The target is a tail fiber protein, or possibly one domain of it. The binding site is a stretch of helix with the loops on either side, together with a separate loop from later in the chain. The binder is a 122-residue nanobody. All structures here are computational models, and every binding outcome is a prediction drawn from them rather than a measurement.

Target sequence: MDKKRLKSALSRDLDNQVYDETEEGIYFPRHGVMASGEYFDRINGGEWQRTPNLITKEGRIDAINTYIGSKAKPVGFYLALFSGAAAPADNWTAANFATVASEIVSLSEGYTLPTRAQFISTNATVDTFIDNMANVARLTIATASQLNVTGTALLTNSARGGTTGVLVSATKYPAARTFQDGDTYDVGYRFALTS

Starting nanobody sequence: QVQLQESGGGLVQAGGSLRLSCAASGTIYRIDSAGWYRQAPGKERELVASINKSGRGNYADSVKGRFTISRDNAKNTVYLQMNSLKPEDTAVYYCAVVDPEDASSGYQNIYWGQGTQVTVSS

Here is the predicted structure of the unmutated complex.
């Protein structure tokens, strides 16, 4: 992004206190807070790649209901991989995810963990984000030839191919990730509130 | 208001074959992606197979090599060919279909069939 254009746009918006939704997050009017997220991935301990997420409508509703509402927090959060060509949409849900995204559910043409990978995070203290980067999800890839992964999602149900729970967020990478048998794949997710 | 019609279930002996069909109609005028799920008594519903827009199938390990998902876009129908059936395959099988985004609502909805019973006897 051009920093000069961004700075000019932010200055005008701050003066007018007008913001809109973006694909990366949601701006709230007047002194707003932006909720945003970012996925991190790397193959075989290589360089981290960073991809903005879409926080789904289902995920946003769950966040509100569990934070200020009376809904109990999910027991856990889990990272899933998918191979489909479709980009995440606001109307993706835990119920449709495995089908619409072509979730990777095979141990022999996918990853060897029998469940979606647990998202193990540490509570925020000073900075207003939470992530699993201190304990990334590490997956071992299995494939007879070559596996392609197009994106990652965060859900509250651990079952690969499952249809219950909440789809919190998802991302489709700018380019598919390609794997050989035995490759390791580290996946991280960061959720942030910014002003 | 049934939008998915499943058929092809029934009772079969181990080693036998069945072909499930799921025809979409009404609000679902075109299938984006689809899947077959199954639920045995006392178990959670699990993905058996899914198929994307390009026709590529994705399978659970327990059925790989025995089951084949396919689609006929002209008939708006998804199929599950089940070969070499085992008693462990006994379940209610559900078709799931994702439509293209509905222009009026902006949603990409998933629709479920009513389920069809498959019983594999030894």
């Amino acid at each position: 992004m051009d920093k000069k254009r961004l700075k000019s746009a932010l200055s005008r918006d701050l003066d007018n206190q007008v913001y809109d939704e973006t694909e990366e997050g949601i701006y709230f009017p007047r002194h707003g807070v932006m909720a945003s997220g970012e996925y991190f991935d790397r193959i075989n301990g290589g360089e981290w790649q960073r991809t903005p997420n879409l926080i789904t409508k289902e995920g946003r509703i769950d966040a509100i209901n569990t934070y200020i509402g009376s809904k109990a927090k999910p027991v856990g959060f889990y990272l899933a991989l998918f191979s489909g060509a479709a980009a995440p949409a606001d109307n993706w849900t835990a119920a449709n995810f495995a089908t619409v995204a072509s979730e990777i559910v095979s141990l022999s043409e996918g990853y060897t963990l029998p469940t979606r990978a647990q998202f193990i995070s540490t509570n925020a203290t000073v900075d207003t984000f939470i992530d699993n980067m201190a304990n990334v999800a590490r997956l071992t890839i299995a494939t007879a030839s070559q596996l392609n992964v197009t994106g990652t999602a965060l859900l509250t149900n651990s079952a690969r191919g499952g249809t219950t729970g909440v789809l919190v967020s998802a991302t489709k990478y700018p380019a598919a990730r390609t794997f050989q048998d035995g490759d390791t794949y580290d996946v991280g997710y960061r959720f942030a509130l910014t002003s | 208001q049934v939008q998915l019609q499943e058929s092809g279930g029934g009772l079969v002996q181990a080693g036998g074959s069945l072909r499930l069909s799921c025809a979409a109609s009404g609000t679902i005028y075109r299938i984006d992606s689809a899947g077959w799920y199954r639920q045995a008594p006392g178990k959670e519903r699990e993905l058996v197979a899914s198929i994307n827009k390009s026709g590529r199938g994705n399978y659970a390990d327990s059925v790989k090599g025995r089951f084949t998902i396919s689609r006929d876009n002209a008939k708006n129908t998804v199929y599950l060919q089940m070969n070499s059936l085992k008693p462990e395959d006994t379940a209610v099988y559900y078709c799931a279909v994702v439509d293209p985004e509905d222009a009026s609502s902006g949603y990409q909805n998933i629709y479920w069939g009513q389920g069809t019973q498959v019983t594999v006897s030894s």

Residues are numbered sequentially along each chain, without an antibody numbering scheme. In the starting model, the nanobody's S33, Y37, V98 and I110 meet the target helix at N96, T99 and V100. Its Y107 and Q108 reach the preceding target loop at N91 and W92, while L47, N58 and D61 lie along the following loop, from E103 to L107. Y37 and L47 also touch the target's T163 and G161, respectively. Every mutation is in the nanobody, and each step is compared with the current lead, initially the starting design.

The first step is N109L, at a CDR3 asparagine that only grazes the target's N91. The mutation is predicted to diminish binding. The variant has no reliable binding pose, so its contacts cannot be read. With so little target contact to lose, the asparagine may matter more for the shape of CDR3.

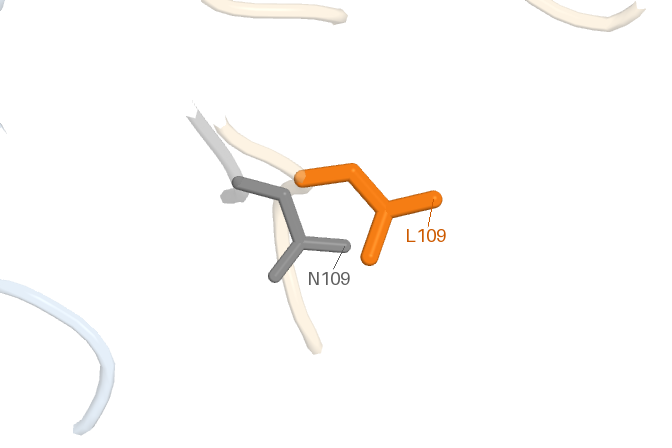
Close-up of N109L, with no target residue near enough to draw; in all close-ups the old side chain is gray, the new one orange and target residues blue. Here and below, any dashes link polar atoms that lie close in one sampled model; the text follows the consensus of the predictions, so the two can differ.

G35E replaces a CDR1 glycine that lightly touches the target's T99. Predicted affinity decreases, and the model cannot place the variant with confidence. Glycine has no side chain, so a plausible reason is that a long, charged glutamate finds no room so close to the helix.

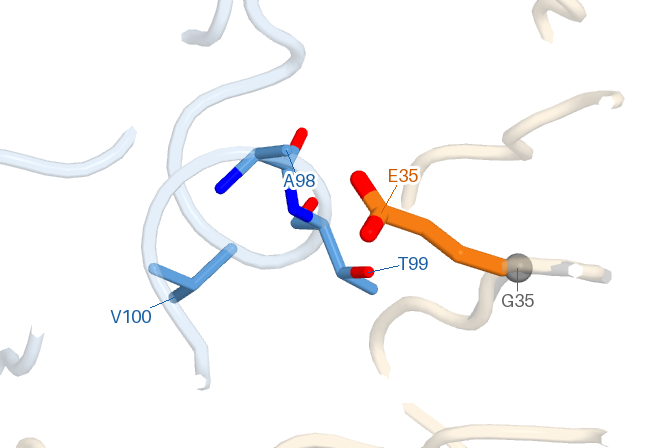
G35E with target residues A98, T99 and V100.

S33L changes the CDR1 serine that hydrogen-bonds to the backbone of the target's T99. This step is expected to reduce affinity, and no dependable pose emerges. Leucine has no hydroxyl to make that bond and adds bulk beside the helix, either of which could be responsible.

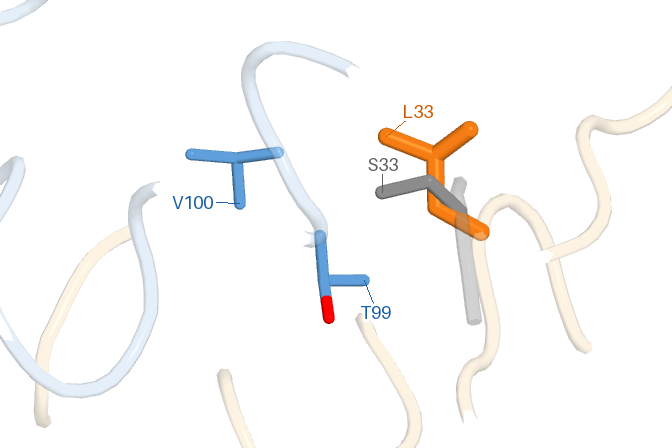
S33L with target residues T99 and V100.

S50A removes the hydroxyl from a CDR2 serine that has no consistent contact with the target. The change is predicted to diminish binding and leaves the pose uncertain. No lost contact accounts for this, although the hydroxyl may help organize the nanobody's binding face.

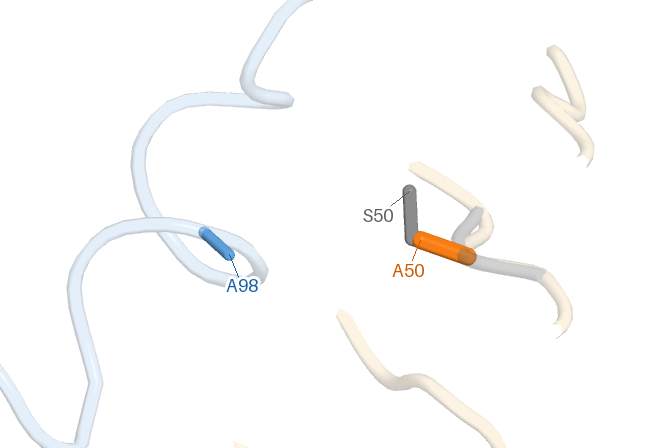
S50A with target residue A98.

D32I alters a CDR1 aspartate that also lacks a stable target contact. Predicted affinity decreases, without a trustworthy model of the complex. The contacts offer no explanation, but a branched, hydrophobic side chain may suit this loop less well than an acidic one.

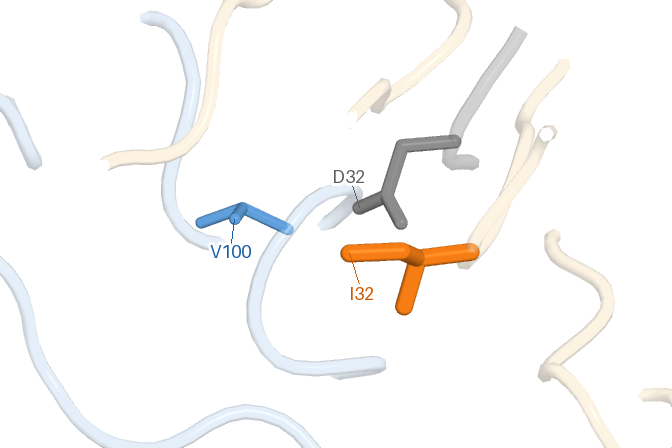
D32I with target residue V100.

Y59I+Y107F changes two tyrosines: Y59 in CDR2 brushes the target's V105 and S106, and Y107 in CDR3 rests against its N91. The pair is expected to reduce affinity. The pose is again unresolved, and the effect cannot be assigned to either the loss of the ring at 59 or the loss of the hydroxyl at 107.

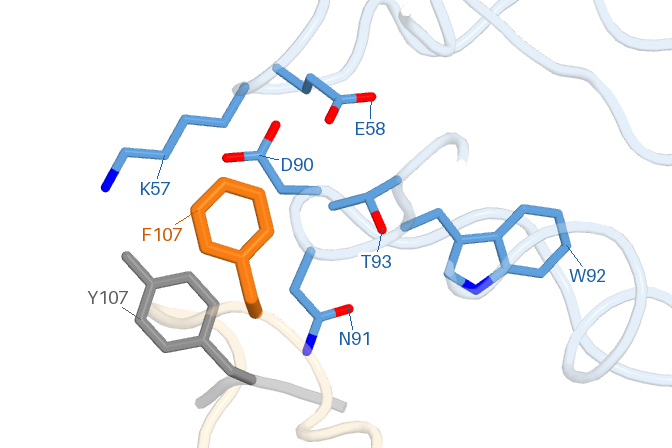
Y107F with target residues K57, E58, D90, N91, W92 and T93.

S50T returns to the CDR2 serine with no consistent target contact. This mutation is predicted to boost binding greatly, and the variant becomes the current lead. The new threonine packs against the target's T99. It keeps the hydroxyl and adds a single methyl group, which probably fills a small gap beside the helix without crowding it.

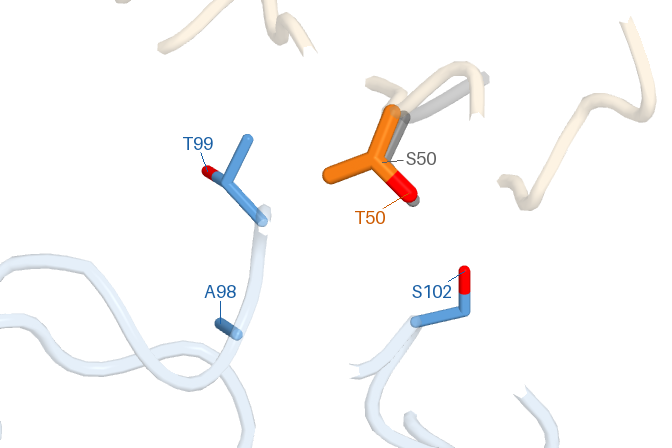
S50T with target residues A98, T99 and S102.

Q108L replaces a CDR3 glutamine that, in the model of the current lead, no longer holds a steady contact. Predicted affinity is essentially unchanged, and the mutation is not kept. The leucine lies against the target's V100, and its backbone hydrogen-bonds to the target's N91, but these added contacts bring no evident net gain.

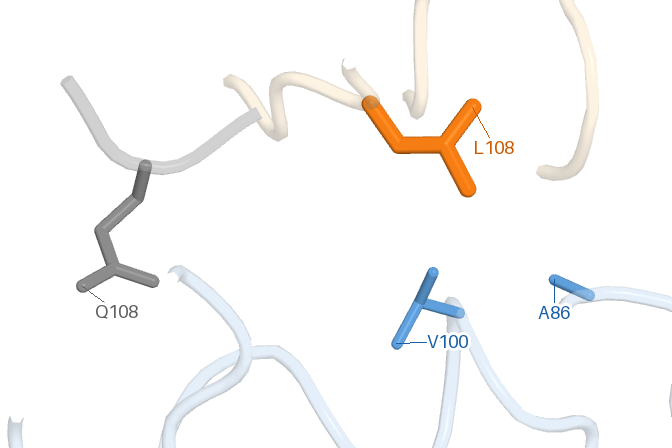
Q108L with target residues A86 and V100.

D32E lengthens the CDR1 aspartate, which still makes no lasting contact with the target. Binding is predicted to stay about the same, and the lead is retained. The glutamate does not engage the target either. Set beside D32I, this suggests that acidic or polar character matters more here than exact length.

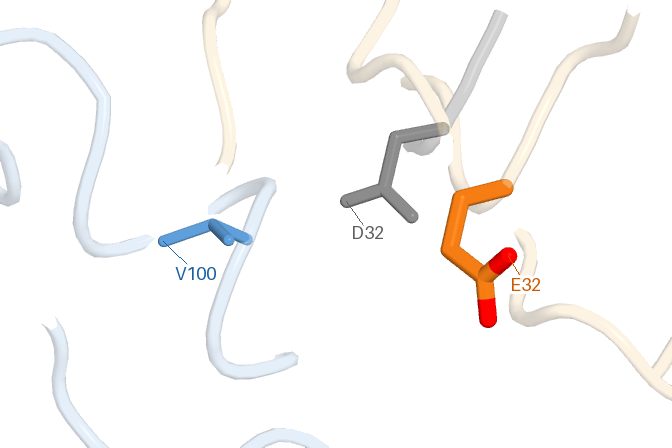
D32E with target residue V100.

T50H puts an imidazole ring in place of the threonine that sits against the target's T99. The step is expected to reduce affinity. The histidine contacts the target's T99 and S102, hydrogen-bonding to the backbone of the former and to the latter, while the nanobody's E44 and R45 gain contacts with the target's T164 and T163, respectively. However, N58 loses its hydrogen bond to the target's E103 backbone, and D61 loses its bond to S106. The larger ring seems to shift the nanobody, trading established bonds for less useful ones.

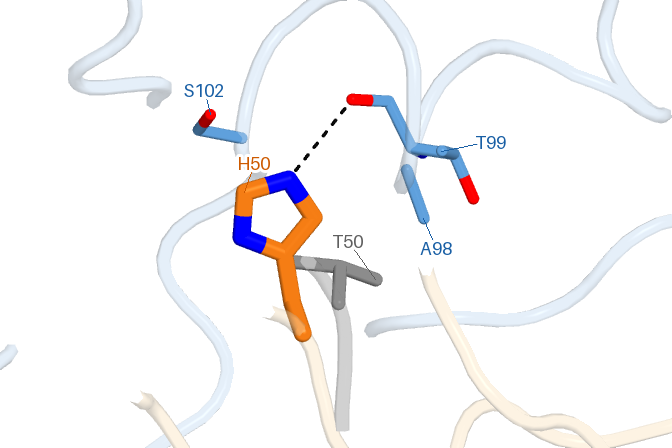
T50H with target residues A98, T99 and S102.

Y107D changes a CDR3 tyrosine that has no persistent target contact in the current lead. Predicted affinity increases, and the mutation is carried forward alongside S50T. The aspartate only skims the target's T93, so direct contacts do not explain the gain. A small, charged residue may suit this polar edge of the site better than an unengaged aromatic ring.

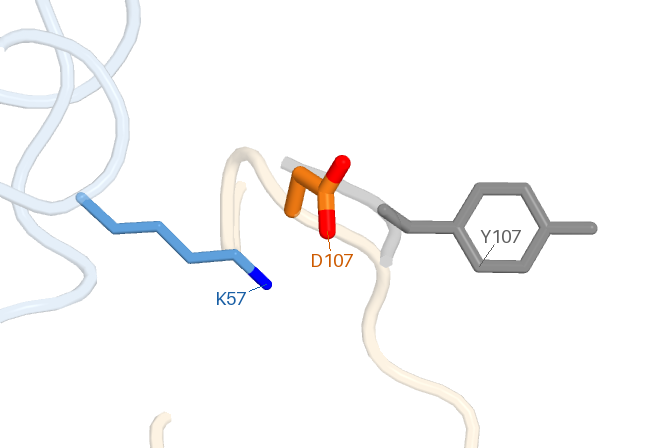
Y107D with target residue K57.

Q108V+I110T alters two CDR3 residues beside the target helix, where Q108 makes marginal contact with A95 and I110 lies against A95 and N96. Together they are expected to enhance affinity by a large margin, and both join the lead. T110 packs against the target's N96 and hydrogen-bonds to it, and the backbone of V108 bonds to the target's N91. Three other nanobody residues gain hydrogen bonds: S33 to the T99 backbone, E101 to N91 and D107 to the D90 backbone.

Threonine keeps the branched shape of isoleucine while offering a hydroxyl to the asparagine's amide, and the pair may seat CDR3 more favorably as a whole. Neither mutation is tested alone, so the credit is shared. The backbone bond at 108 is probably insufficient by itself, since Q108L also forms it.

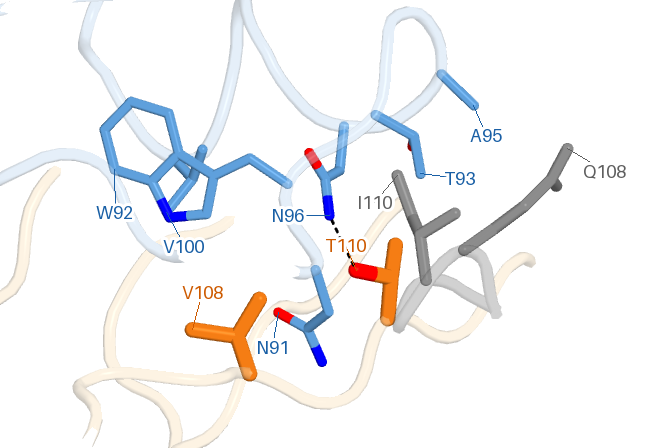
Q108V+I110T with target residues N91, W92, T93, A95, N96 and V100.

A96Y enlarges an alanine at the base of CDR3 that just reaches the target's T99. The mutation is predicted to diminish binding. The nanobody adopts a different pose, in which the tyrosine hydrogen-bonds to the backbone of the target's N44 and lies over G45 and G46. The ring probably cannot fit in the original arrangement.

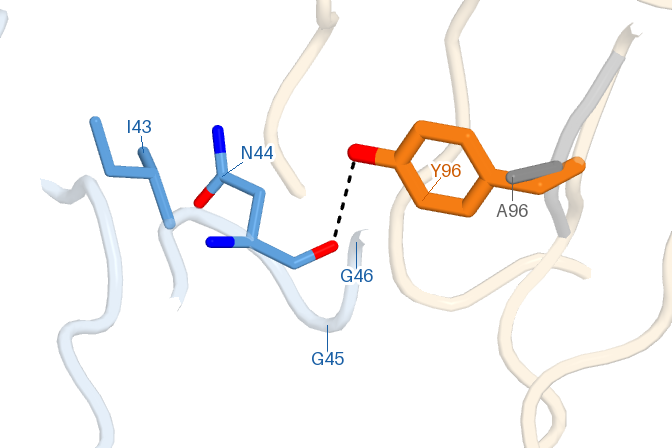
A96Y with target residues I43, N44, G45 and G46.

A34L enlarges a CDR1 alanine that likewise has only faint contact with the target's T99. Predicted affinity decreases. The leucine touches T99 just as lightly, and the nanobody's L47 gains packing against the target's V105. These contacts do not account for the loss, which may come from crowding within the nanobody.

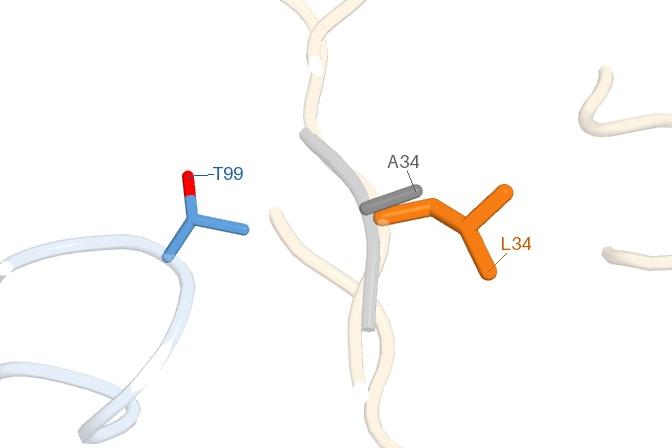
A34L with target residue T99.

S105T adds a methyl group to a CDR3 serine that grazes the target's A89. Affinity is expected to remain much as it was, so the lead stands. The threonine makes the same fleeting contact. Unlike position 50, this peripheral position apparently offers no gap for a methyl group to fill.

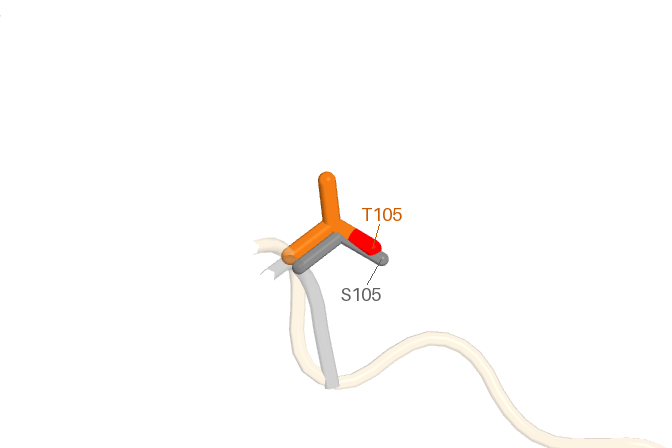
S105T, with no target residue near enough to draw.

E101V replaces the CDR3 glutamate that hydrogen-bonds to the target's N91. There is little change in predicted affinity, and the mutation is not adopted. The valine has no regular target contact, so the glutamate's bond appears dispensable, perhaps because the nanobody's D107 and V108 also engage N91 in the lead.

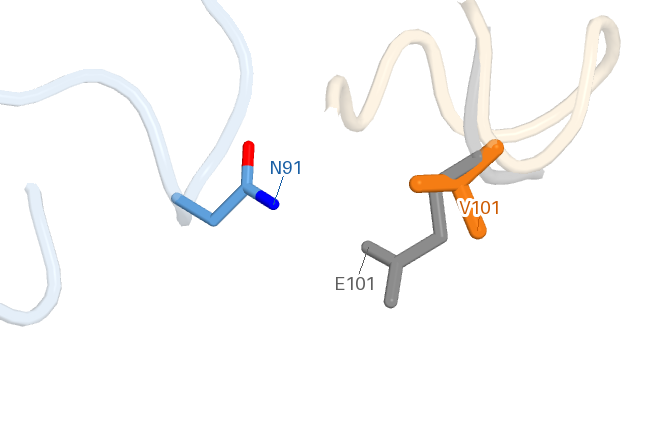
E101V with target residue N91.

T50Y substitutes a large aromatic residue for the threonine packed against the target's T99. This is predicted to diminish binding. The tyrosine lies along the target's S102 and E103 and hydrogen-bonds to their backbone. The nanobody also gains a salt bridge from D61 to the target's R160, a hydrogen bond from K64 to S108 and packing of L47 on V105. Yet its S33 and V98 no longer pack against T99, and N58 loses its bond to the E103 backbone. As with histidine, the ring appears to displace the nanobody, and the new contacts do not compensate.

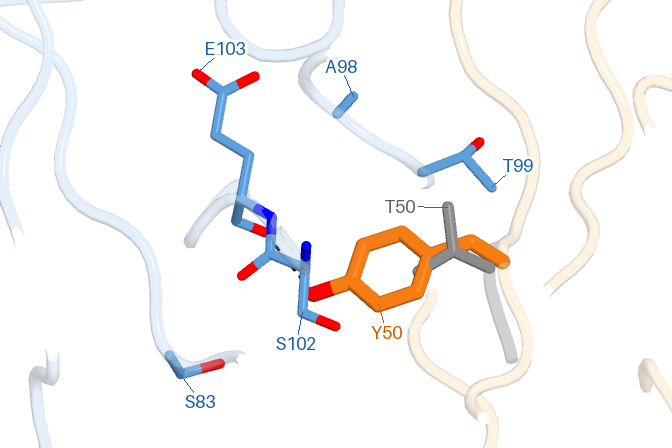
T50Y with target residues S83, A98, T99, S102 and E103.

S104R places a long, positively charged side chain at a CDR3 serine with no stable target contact. Binding is predicted to be largely unaffected, and the lead is kept. The arginine finds no steady partner either, consistent with a position that faces solvent.

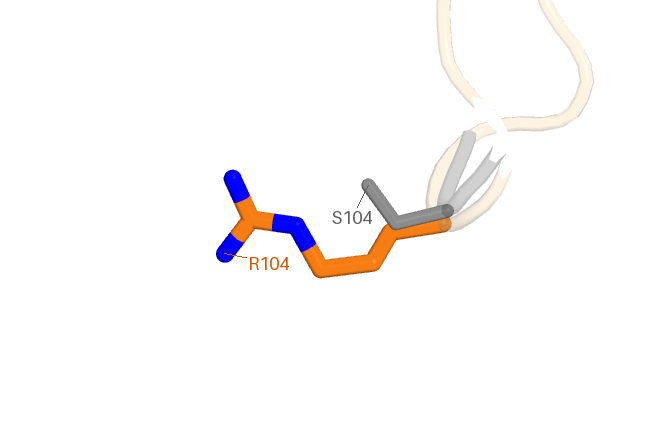
S104R, with no target residue near enough to draw.

The best design overall is S50T+Y107D+Q108V+I110T. Its predicted affinity is far higher than that of the starting nanobody, and its interface is modeled with confidence.

Final nanobody sequence: QVQLQESGGGLVQAGGSLRLSCAASGTIYRIDSAGWYRQAPGKERELVATINKSGRGNYADSVKGRFTISRDNAKNTVYLQMNSLKPEDTAVYYCAVVDPEDASSGDVNTYWGQGTQVTVSS

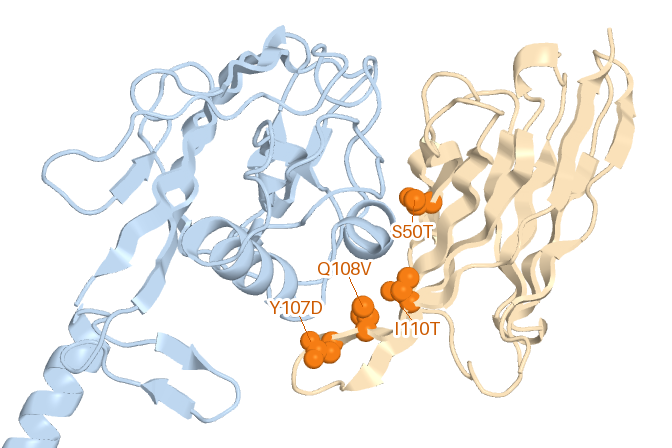
The whole final complex, with the target in pale blue, the nanobody in pale orange and the side chains that differ from the start as orange spheres.

The predictions favor a binder that fits closely around the target's T99. In the final model, the nanobody's S33 and Y37 hydrogen-bond to this residue, while S33, T50 and V98 pack against it, and V98 also covers the target's V100. Position 50 is best served by threonine, which is small, branched and hydroxyl-bearing; serine, alanine, histidine and tyrosine all give lower predicted affinity. The nearby nanobody positions 33, 34, 35 and 96 favor their small original residues over the larger ones tried.

On one flank, the target's D90, N91 and N96 offer polar partners to CDR3. The predictions favor aspartate at nanobody position 107, with valine at 108 and threonine at 110 as a pair. On the other flank, the model keeps N58 bonded to the target's E103 backbone, D61 to S106 and the L107 backbone, and K64 to S106, all through polar side chains. The nanobody's Y37, W112 and L47 supply broad packing surfaces for the target's T163 and G161, though none of these six positions is varied.

Nanobody positions 101, 104 and 105 tolerate the changes tried without predicted benefit. The changes to avoid are added bulk around the target's T99 and hydrophobic replacements for the nanobody's D32 or N109. Extra contacts are not favored when they come at the cost of the fit around the helix or the hydrogen bonds to the loop that follows it.